# An antibody Fv against an McjB C-terminal domain protein

Target, microcin J25-processing protein McjB C-terminal domain-containing protein: MTTEQVLAHRPSRLGRRLTVLAVVAFARVLAHRSPDLICRVLRRISRGARPATRQEAAAARRDTVANSAFCAGPVGCLPRSIATALLCRQRGAWPDWVAGVRRHPPFGAHAWVEVDGVAVDEPYPDGFHIPMLTVRSPSR

Starting Fv: VH: QVQLVQSGAEVKKPGASVKVSCKAFGYTFTFYAIHWVRQAPGQGLEWVGWILIANGYTNYAQKFQGRVTMTRDTSISTAYMELSRLRSDDTAVYYCARADFWFGSPGAMDYWGQGTMVTVSS VL: DIQMTQSPSSVSASVGDRVTIACRASQSISSYLNWYQQRPGKAPQLLIYAASNLYSGVPSRFSGSGSGTDFTLTINSLQPEDFATYYCQQQYSAPLTFGGGTKLEIK

Predicted complex (target, then binder):
Amino acid sequence: MTTEQVLAHRPSRLGRRLTVLAVVAFARVLAHRSPDLICRVLRRISRGARPATRQEAAAARRDTVANSAFCAGPVGCLPRSIATALLCRQRGAWPDWVAGVRRHPPFGAHAWVEVDGVAVDEPYPDGFHIPMLTVRSPSR
Amino acid sequence: QVQLVQSGAEVKKPGASVKVSCKAFGYTFTFYAIHWVRQAPGQGLEWVGWILIANGYTNYAQKFQGRVTMTRDTSISTAYMELSRLRSDDTAVYYCARADFWFGSPGAMDYWGQGTMVTVSS
Amino acid sequence: DIQMTQSPSSVSASVGDRVTIACRASQSISSYLNWYQQRPGKAPQLLIYAASNLYSGVPSRFSGSGSGTDFTLTINSLQPEDFATYYCQQQYSAPLTFGGGTKLEIK
């Protein structure tokens, strides 16, 4: 009853997990490319998408973090942000993808997603990073 | 192939200003930052400041605050550094350098211009 | 400002030697340290970023180590083209600061 019924109700959850893992794998490969290529690819993928809601972007980010220790970790912000945007794209949406540099020490890069100009589930106060690159939703 | 090409050497009198240009090739100019670093003859390297190309945000070393202005023109992929009220101790080679903030080395200067000699003498 | 102190200020060595250059920061900079090579009359070139990562196209005889305040650049099996001045540079805070340089001379 317990184990067998749980397994029978998990195929869509396993299918979703496998989808998330595939998207994360692609995001990690793309994250090793130049900023030029990253932005060109993301702009192409974002075409035709509607703006993501905050709830959609937050859910995509949670799925990414839950299924990738690397993306949850301190050096995983770039593939995390890419995977979050791509997971939104699978639902027909695009959040604003943003990358920037810390305003104050230590100097470092960060990448995240925004909805309505507000970062989604980032632990930093407003203005902590200076935006340098943005791939906005085309419908805005 | 990434390249930064700077304007030619300048000779100036004390009290004048100089504006050095740095034209970028082979990459998307607005995706990166430009640092300016100088080197007096026979001396080490000294950071002057940086500009984030996408939005024009600047940060200058305190010693140059009030005398330096960094700008860019994204339509021609060119960064500028202007230094005013020149003194003889501003004589140096001035370099522009690109910063790649992404791949484990934010603020590392991966491509440098050829340098612009600025000589300040009476 | 974070002061970067390099030692030695110069070193003479023969082709094939192992050379070690030290860089000390006046406060902890974690691993936010870069190394540059400057050949006479040329612009600096990035060798190592984030204390220990070899920049693309740099020969494997170069290596970096350290964290916190003490950092080391090592050149194994010195080659004639390694005649240059070497600079460390912190990127922990503005202003970005360089060490005073170490001039490597070939005997």

Antibody residues are marked HC (heavy chain) or LC (light chain), and unmarked residues belong to the target. Numbering is sequential along each chain.

The site spanned a helix bearing Pro35 and Asp36, a hydrophobic strand surface including Val101, Ile130, Met132 and Leu133, and a loop containing Pro105, Pro106 and Phe107. Initially, the heavy-chain loops covered the helix and strands, while the light chain and HC Trp50 met the target loop. All structures and outcomes here were computed predictions, not laboratory measurements.

## 1. LC leucine 96 to aspartate

Swapped into the starting design, LC leucine 96 to aspartate impaired predicted binding. The CDR-L3 leucine had rested against Phe107, and the mutant could not be placed reliably on the target. Burying a carboxylate beside an aromatic ring was probably costly.

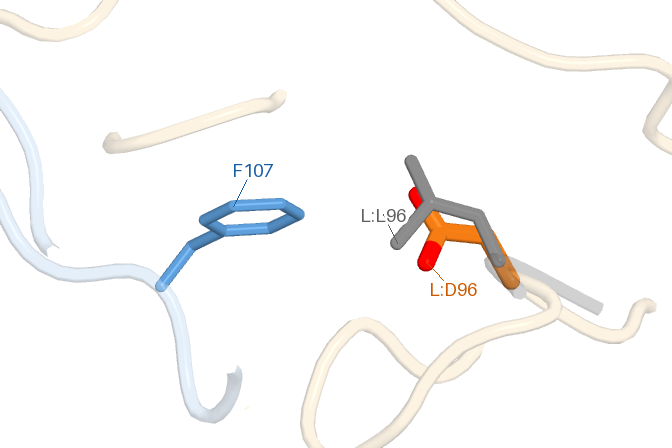
LC leucine 96 to aspartate beside Phe107, with the old side chain gray, the new one orange and the target blue. Here and below, any dashes link polar atoms that lie close in one sampled model; the discussion ignores those that don't recur across predictions.

## 2. HC threonine 28 to lysine, threonine 30 to tryptophan and phenylalanine 31 to arginine

Mutating HC threonine 28 to lysine, threonine 30 to tryptophan and phenylalanine 31 to arginine made predicted binding far weaker. In CDR-H1, HC Thr28 had hydrogen-bonded to Asp36, HC Thr30 had grazed Met132 and Leu133, and HC Phe31 had covered Pro35, Asp36, Cys39 and Leu133. No dependable complex emerged. The added bulk and charge may have disrupted the fit, but no single mutation could be blamed.

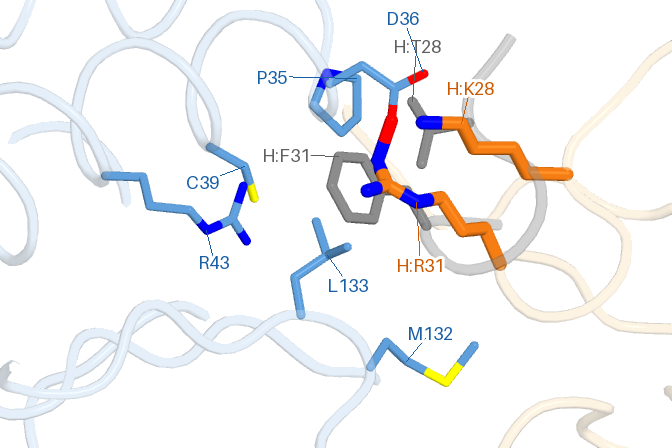
HC phenylalanine 31 to arginine and threonine 28 to lysine, with Pro35, Asp36, Cys39 and Leu133.

## 3. HC phenylalanine 31 to leucine, tyrosine 32 to histidine and phenylalanine 101 to leucine

Incorporating HC phenylalanine 31 to leucine, tyrosine 32 to histidine and phenylalanine 101 to leucine left expected affinity about the same. HC Leu31 kept Pro35 and Leu133 but gave up Asp36 and Cys39, and HC His32 lost Pro35. In CDR-H3, HC Leu101 retained Val101 and Met132 and added a backbone hydrogen bond with Ala109. HC His35 also reached Phe107, and HC Trp102 reached Met132. Gains and losses may have cancelled, and the mutations were not kept.

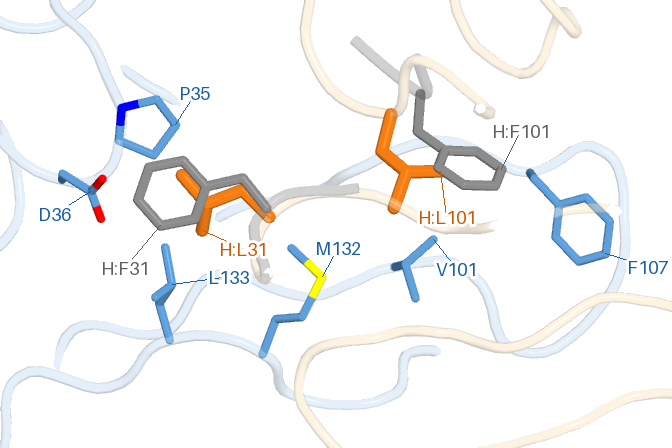
HC phenylalanines 31 and 101 to leucine near Pro35, Val101, Met132 and Leu133, with the old binder laid onto the new pose.

## 4. LC tyrosine 32 to asparagine

In the model, LC tyrosine 32 to asparagine appeared to leave the antibody no better or worse at binding. The CDR-L1 ring had lain against Pro106, which the shorter amide only brushed, while HC Pro106 gained contact with the target's Phe107. The ring's contribution seemed small or replaceable, and the lead was unchanged.

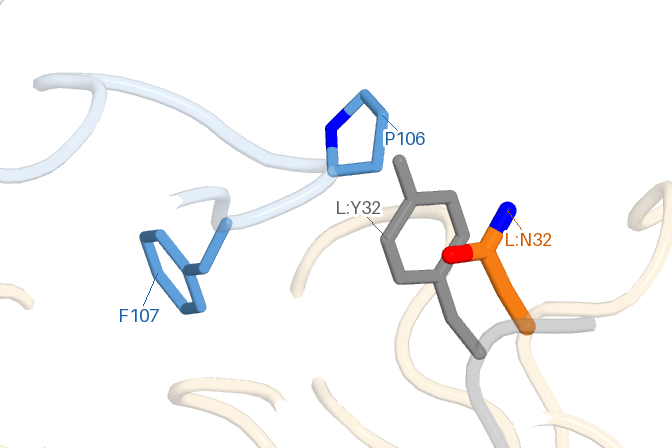
LC tyrosine 32 to asparagine, with target Pro106 and Phe107.

## 5. HC leucine 52 to asparagine

Placed in the current lead, HC leucine 52 to asparagine weakened modelled binding. The CDR-H2 leucine had bridged Val101, Ile130 and Met132. Asparagine kept only Met132 and hydrogen-bonded to the Pro131 backbone, apparently too little return for the lost hydrophobic packing.

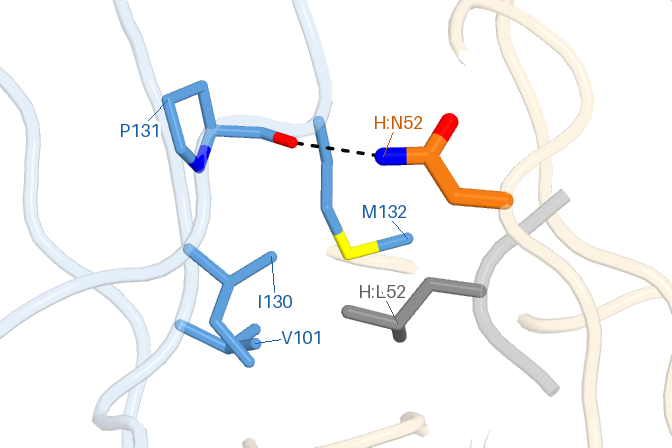
HC leucine 52 to asparagine, with Val101, Ile130, Pro131 and Met132.

## 6. HC phenylalanine 101 to proline

HC phenylalanine 101 to proline made computed binding weaker. The contacts did not explain this: proline still met Val101 and Met132, HC Trp102 gained Gly100 and Met132, and HC Phe103 gained Ile38. Proline's restricted backbone may have strained CDR-H3.

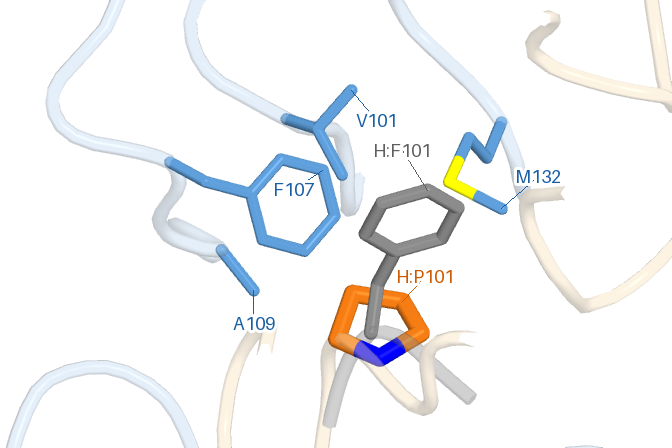
HC phenylalanine 101 to proline, with Val101, Phe107, Ala109 and Met132.

## 7. HC alanine 99 to histidine

Incorporating HC alanine 99 to histidine raised predicted affinity, and the mutant became the current lead. The alanine, at the base of CDR-H3, had made no lasting target contact, whereas histidine reached Phe107. That target ring also gained HC Pro106 and lost LC Leu96, suggesting a useful repacking around it.

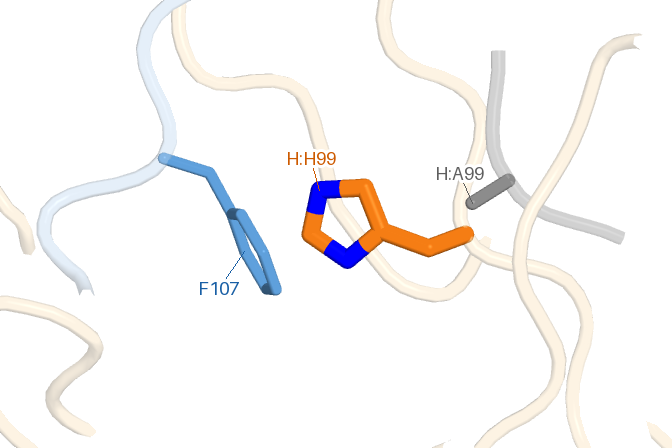
HC alanine 99 to histidine, with Phe107.

## 8. HC threonine 28 to histidine

As modelled, HC threonine 28 to histidine left binding much as it was. The hydroxyl's hydrogen bond to Asp36 gave way to packing against the same residue, seemingly an even exchange. Threonine was retained.

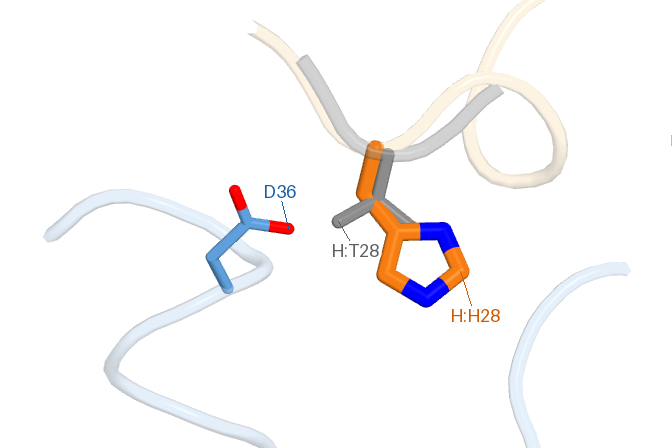
HC threonine 28 to histidine, with Asp36.

## 9. HC threonine 30 to serine

Swapped into the current lead, HC threonine 30 to serine did not appreciably alter predicted binding. Both residues merely skimmed Met132, so the lost methyl group probably contributed little. The mutation was not carried forward.

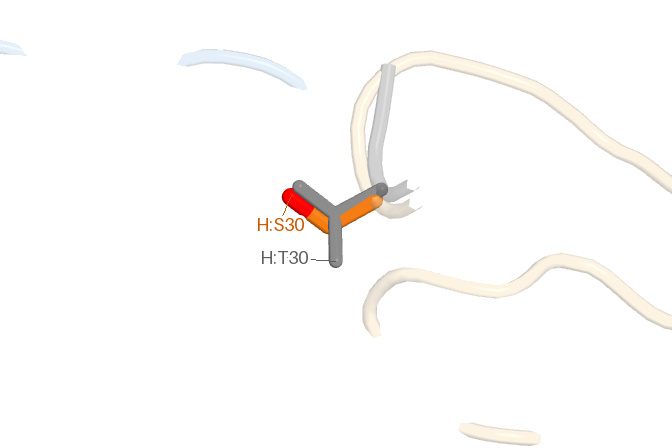
HC threonine 30 to serine, with no target residue near enough to draw.

## 10. HC phenylalanine 31 to leucine, HC tryptophan 50 to tyrosine and LC tyrosine 32 to alanine

Together, HC phenylalanine 31 to leucine, HC tryptophan 50 to tyrosine and LC tyrosine 32 to alanine made predicted binding weaker. HC Leu31 again lost Asp36 and Cys39, and LC Ala32 scarcely reached Pro106. HC Tyr50 kept Phe107 while adding Pro105 and a hydrogen bond to the Arg103 backbone. Shrinking three aromatic side chains at once may have cost more than these additions returned, though the individual effects were not separated.

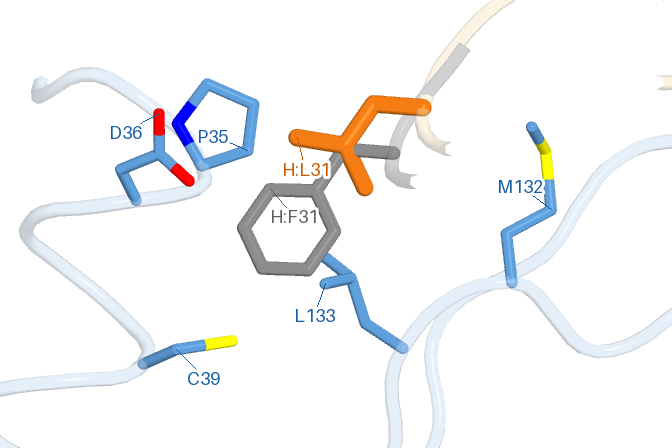
HC phenylalanine 31 to leucine, with Pro35, Asp36, Cys39 and Leu133.

## 11. HC phenylalanine 103 to tyrosine

Introducing HC phenylalanine 103 to tyrosine left expected affinity essentially unchanged. In this background neither CDR-H3 ring engaged the target consistently, so the added hydroxyl presumably found no partner there. Phenylalanine stayed.

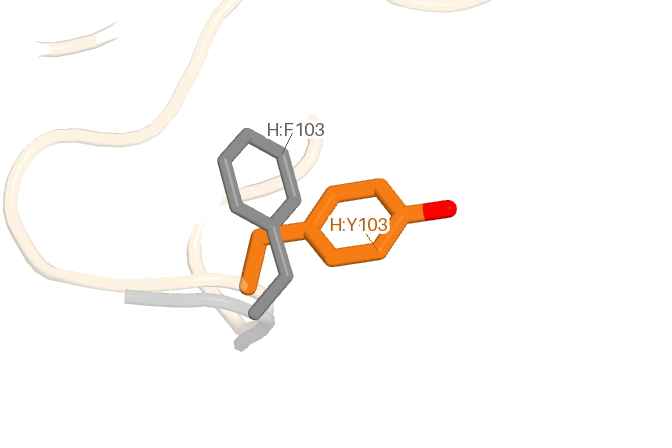
HC phenylalanine 103 to tyrosine, with no target residue close enough to show.

## 12. HC histidine 99 to valine

In the model, HC histidine 99 to valine appeared to leave the antibody better at binding, and it was carried forward. Valine gave up the direct contact with Phe107, but HC Tyr57 gained a hydrogen bond to Arg103, HC Trp102 met Leu78, and HC Phe103 met Cys77. Meanwhile HC Phe31 lost Cys39, HC Trp102 lost Ala109, and HC Pro106 lost Phe107.

Since valine surpassed histidine without a stable target contact of its own, this position may have acted mainly by shaping CDR-H3. Both residues would fill more space at the loop's base than alanine.

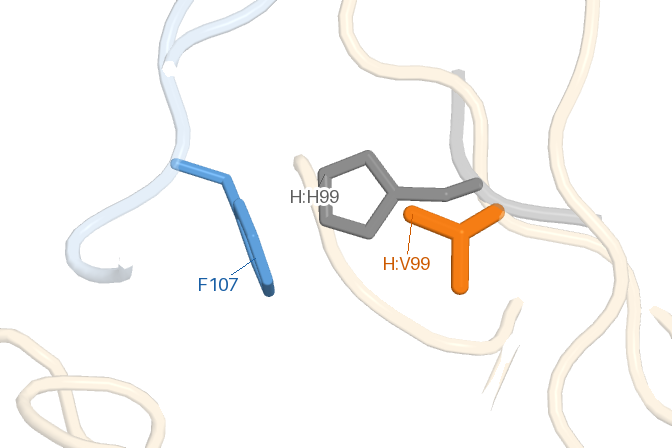
HC histidine 99 to valine, with Phe107.

## 13. HC phenylalanine 101 to proline, alongside HC Val99

Placed in the current lead, HC phenylalanine 101 to proline severely impaired predicted binding. Proline kept Val101 and formed a backbone hydrogen bond with Ala109, but lost Phe107. HC Trp102 picked up Gly100 and Ala109, while the contacts with Arg103, Leu78 and Cys77 gained in mutant 12 disappeared. With proline unfavorable in both backgrounds, a distorted loop was a plausible cause.

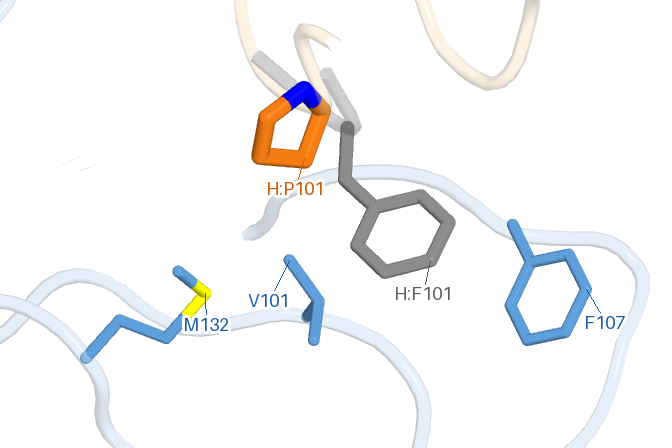
HC phenylalanine 101 to proline, with Val101, Phe107 and Met132.

## 14. HC tryptophan 50 to tyrosine, HC tyrosine 57 to arginine and LC tyrosine 92 to arginine

Combining HC tryptophan 50 to tyrosine, HC tyrosine 57 to arginine and LC tyrosine 92 to arginine made computed binding weaker. HC Tyr50 held Phe107, and LC Arg92 lay against Pro106, which tyrosine had only grazed. HC Arg57 lost Ile130 and the hydrogen bond to Arg103, setting a positive charge beside that arginine. CDR-H3 also lost packing with Cys77 and Leu78. Repulsion was a likely contributor, although no mutant isolated it, and the lead stood.

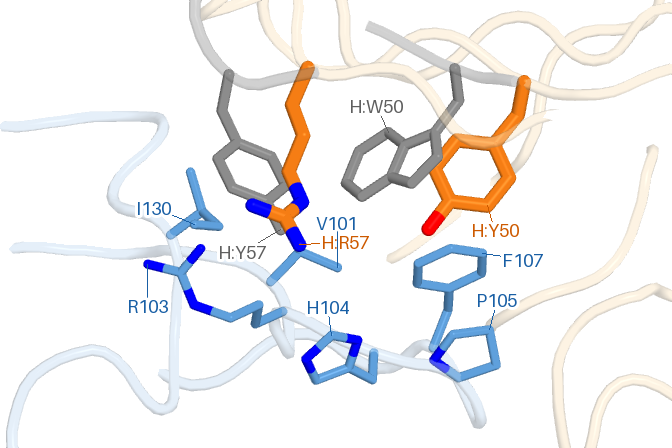
HC tyrosine 57 to arginine and tryptophan 50 to tyrosine, with Arg103, Pro105, Phe107 and Ile130.

## 15. HC phenylalanine 31 to asparagine, phenylalanine 101 to leucine and glycine 107 to isoleucine

Incorporating HC phenylalanine 31 to asparagine, phenylalanine 101 to leucine and glycine 107 to isoleucine boosted predicted affinity, and all three were kept. HC Asn31 traded packing against Pro35, Asp36 and Leu133 for a hydrogen bond to Asp36, whose carboxylate suits an amide donor. HC Leu101 preserved the contacts with Val101 and Phe107. HC Ile107 reached the target's Phe107, where glycine had offered no side chain.

HC Thr28 also settled against Asp36, and HC His35 against Phe107. Better polar pairing and fuller enclosure of the ring could both have helped, but the gain belonged to the combination.

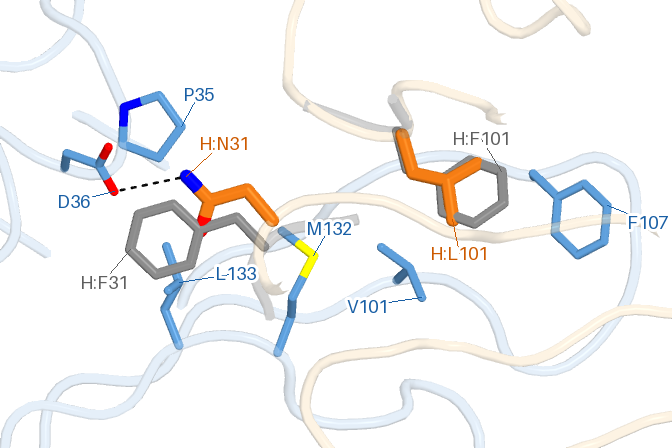
HC phenylalanine 101 to leucine and phenylalanine 31 to asparagine, with Pro35, Asp36, Val101 and Phe107.

## The resulting design and the target's preferences

Mutant 15 was the best design, with predicted binding far better than the start. It differed from the starting Fv by HC Asn31, HC Val99, HC Leu101 and HC Ile107.

Final Fv: VH: QVQLVQSGAEVKKPGASVKVSCKAFGYTFTNYAIHWVRQAPGQGLEWVGWILIANGYTNYAQKFQGRVTMTRDTSISTAYMELSRLRSDDTAVYYCARVDLWFGSPIAMDYWGQGTMVTVSS VL: DIQMTQSPSSVSASVGDRVTIACRASQSISSYLNWYQQRPGKAPQLLIYAASNLYSGVPSRFSGSGSGTDFTLTINSLQPEDFATYYCQQQYSAPLTFGGGTKLEIK

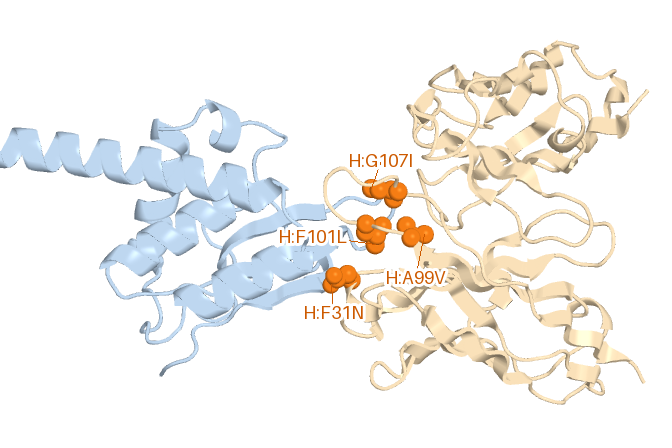
The whole final complex, with the target pale blue, the binder pale orange and side chains that differ from the start as orange spheres.

The predictions favored a mainly hydrophobic interface. Phe107 was enclosed by the rings of HC His35 and HC Trp50 and the aliphatic chains of HC Leu101, HC Ile107 and LC Leu96. HC Leu52 covered Val101, Ile130 and Met132. The large aromatics HC Trp102 and HC Phe103 spread over the surface around Leu78, with compact HC Val99 perhaps positioning their loop. Hydrogen-bond donors completed the fit: HC Thr28 and HC Asn31 for Asp36, and HC Asn55 for the Pro131 backbone.

The predictions tolerated HC His28, HC Ser30 and LC Asn32, but disfavored aspartate at LC 96, asparagine at HC 52 and proline at HC 101. Less certainly, because the evidence came from combined mutations, they argued against bulky, cationic substitutions in CDR-H1 and a positive charge facing Arg103.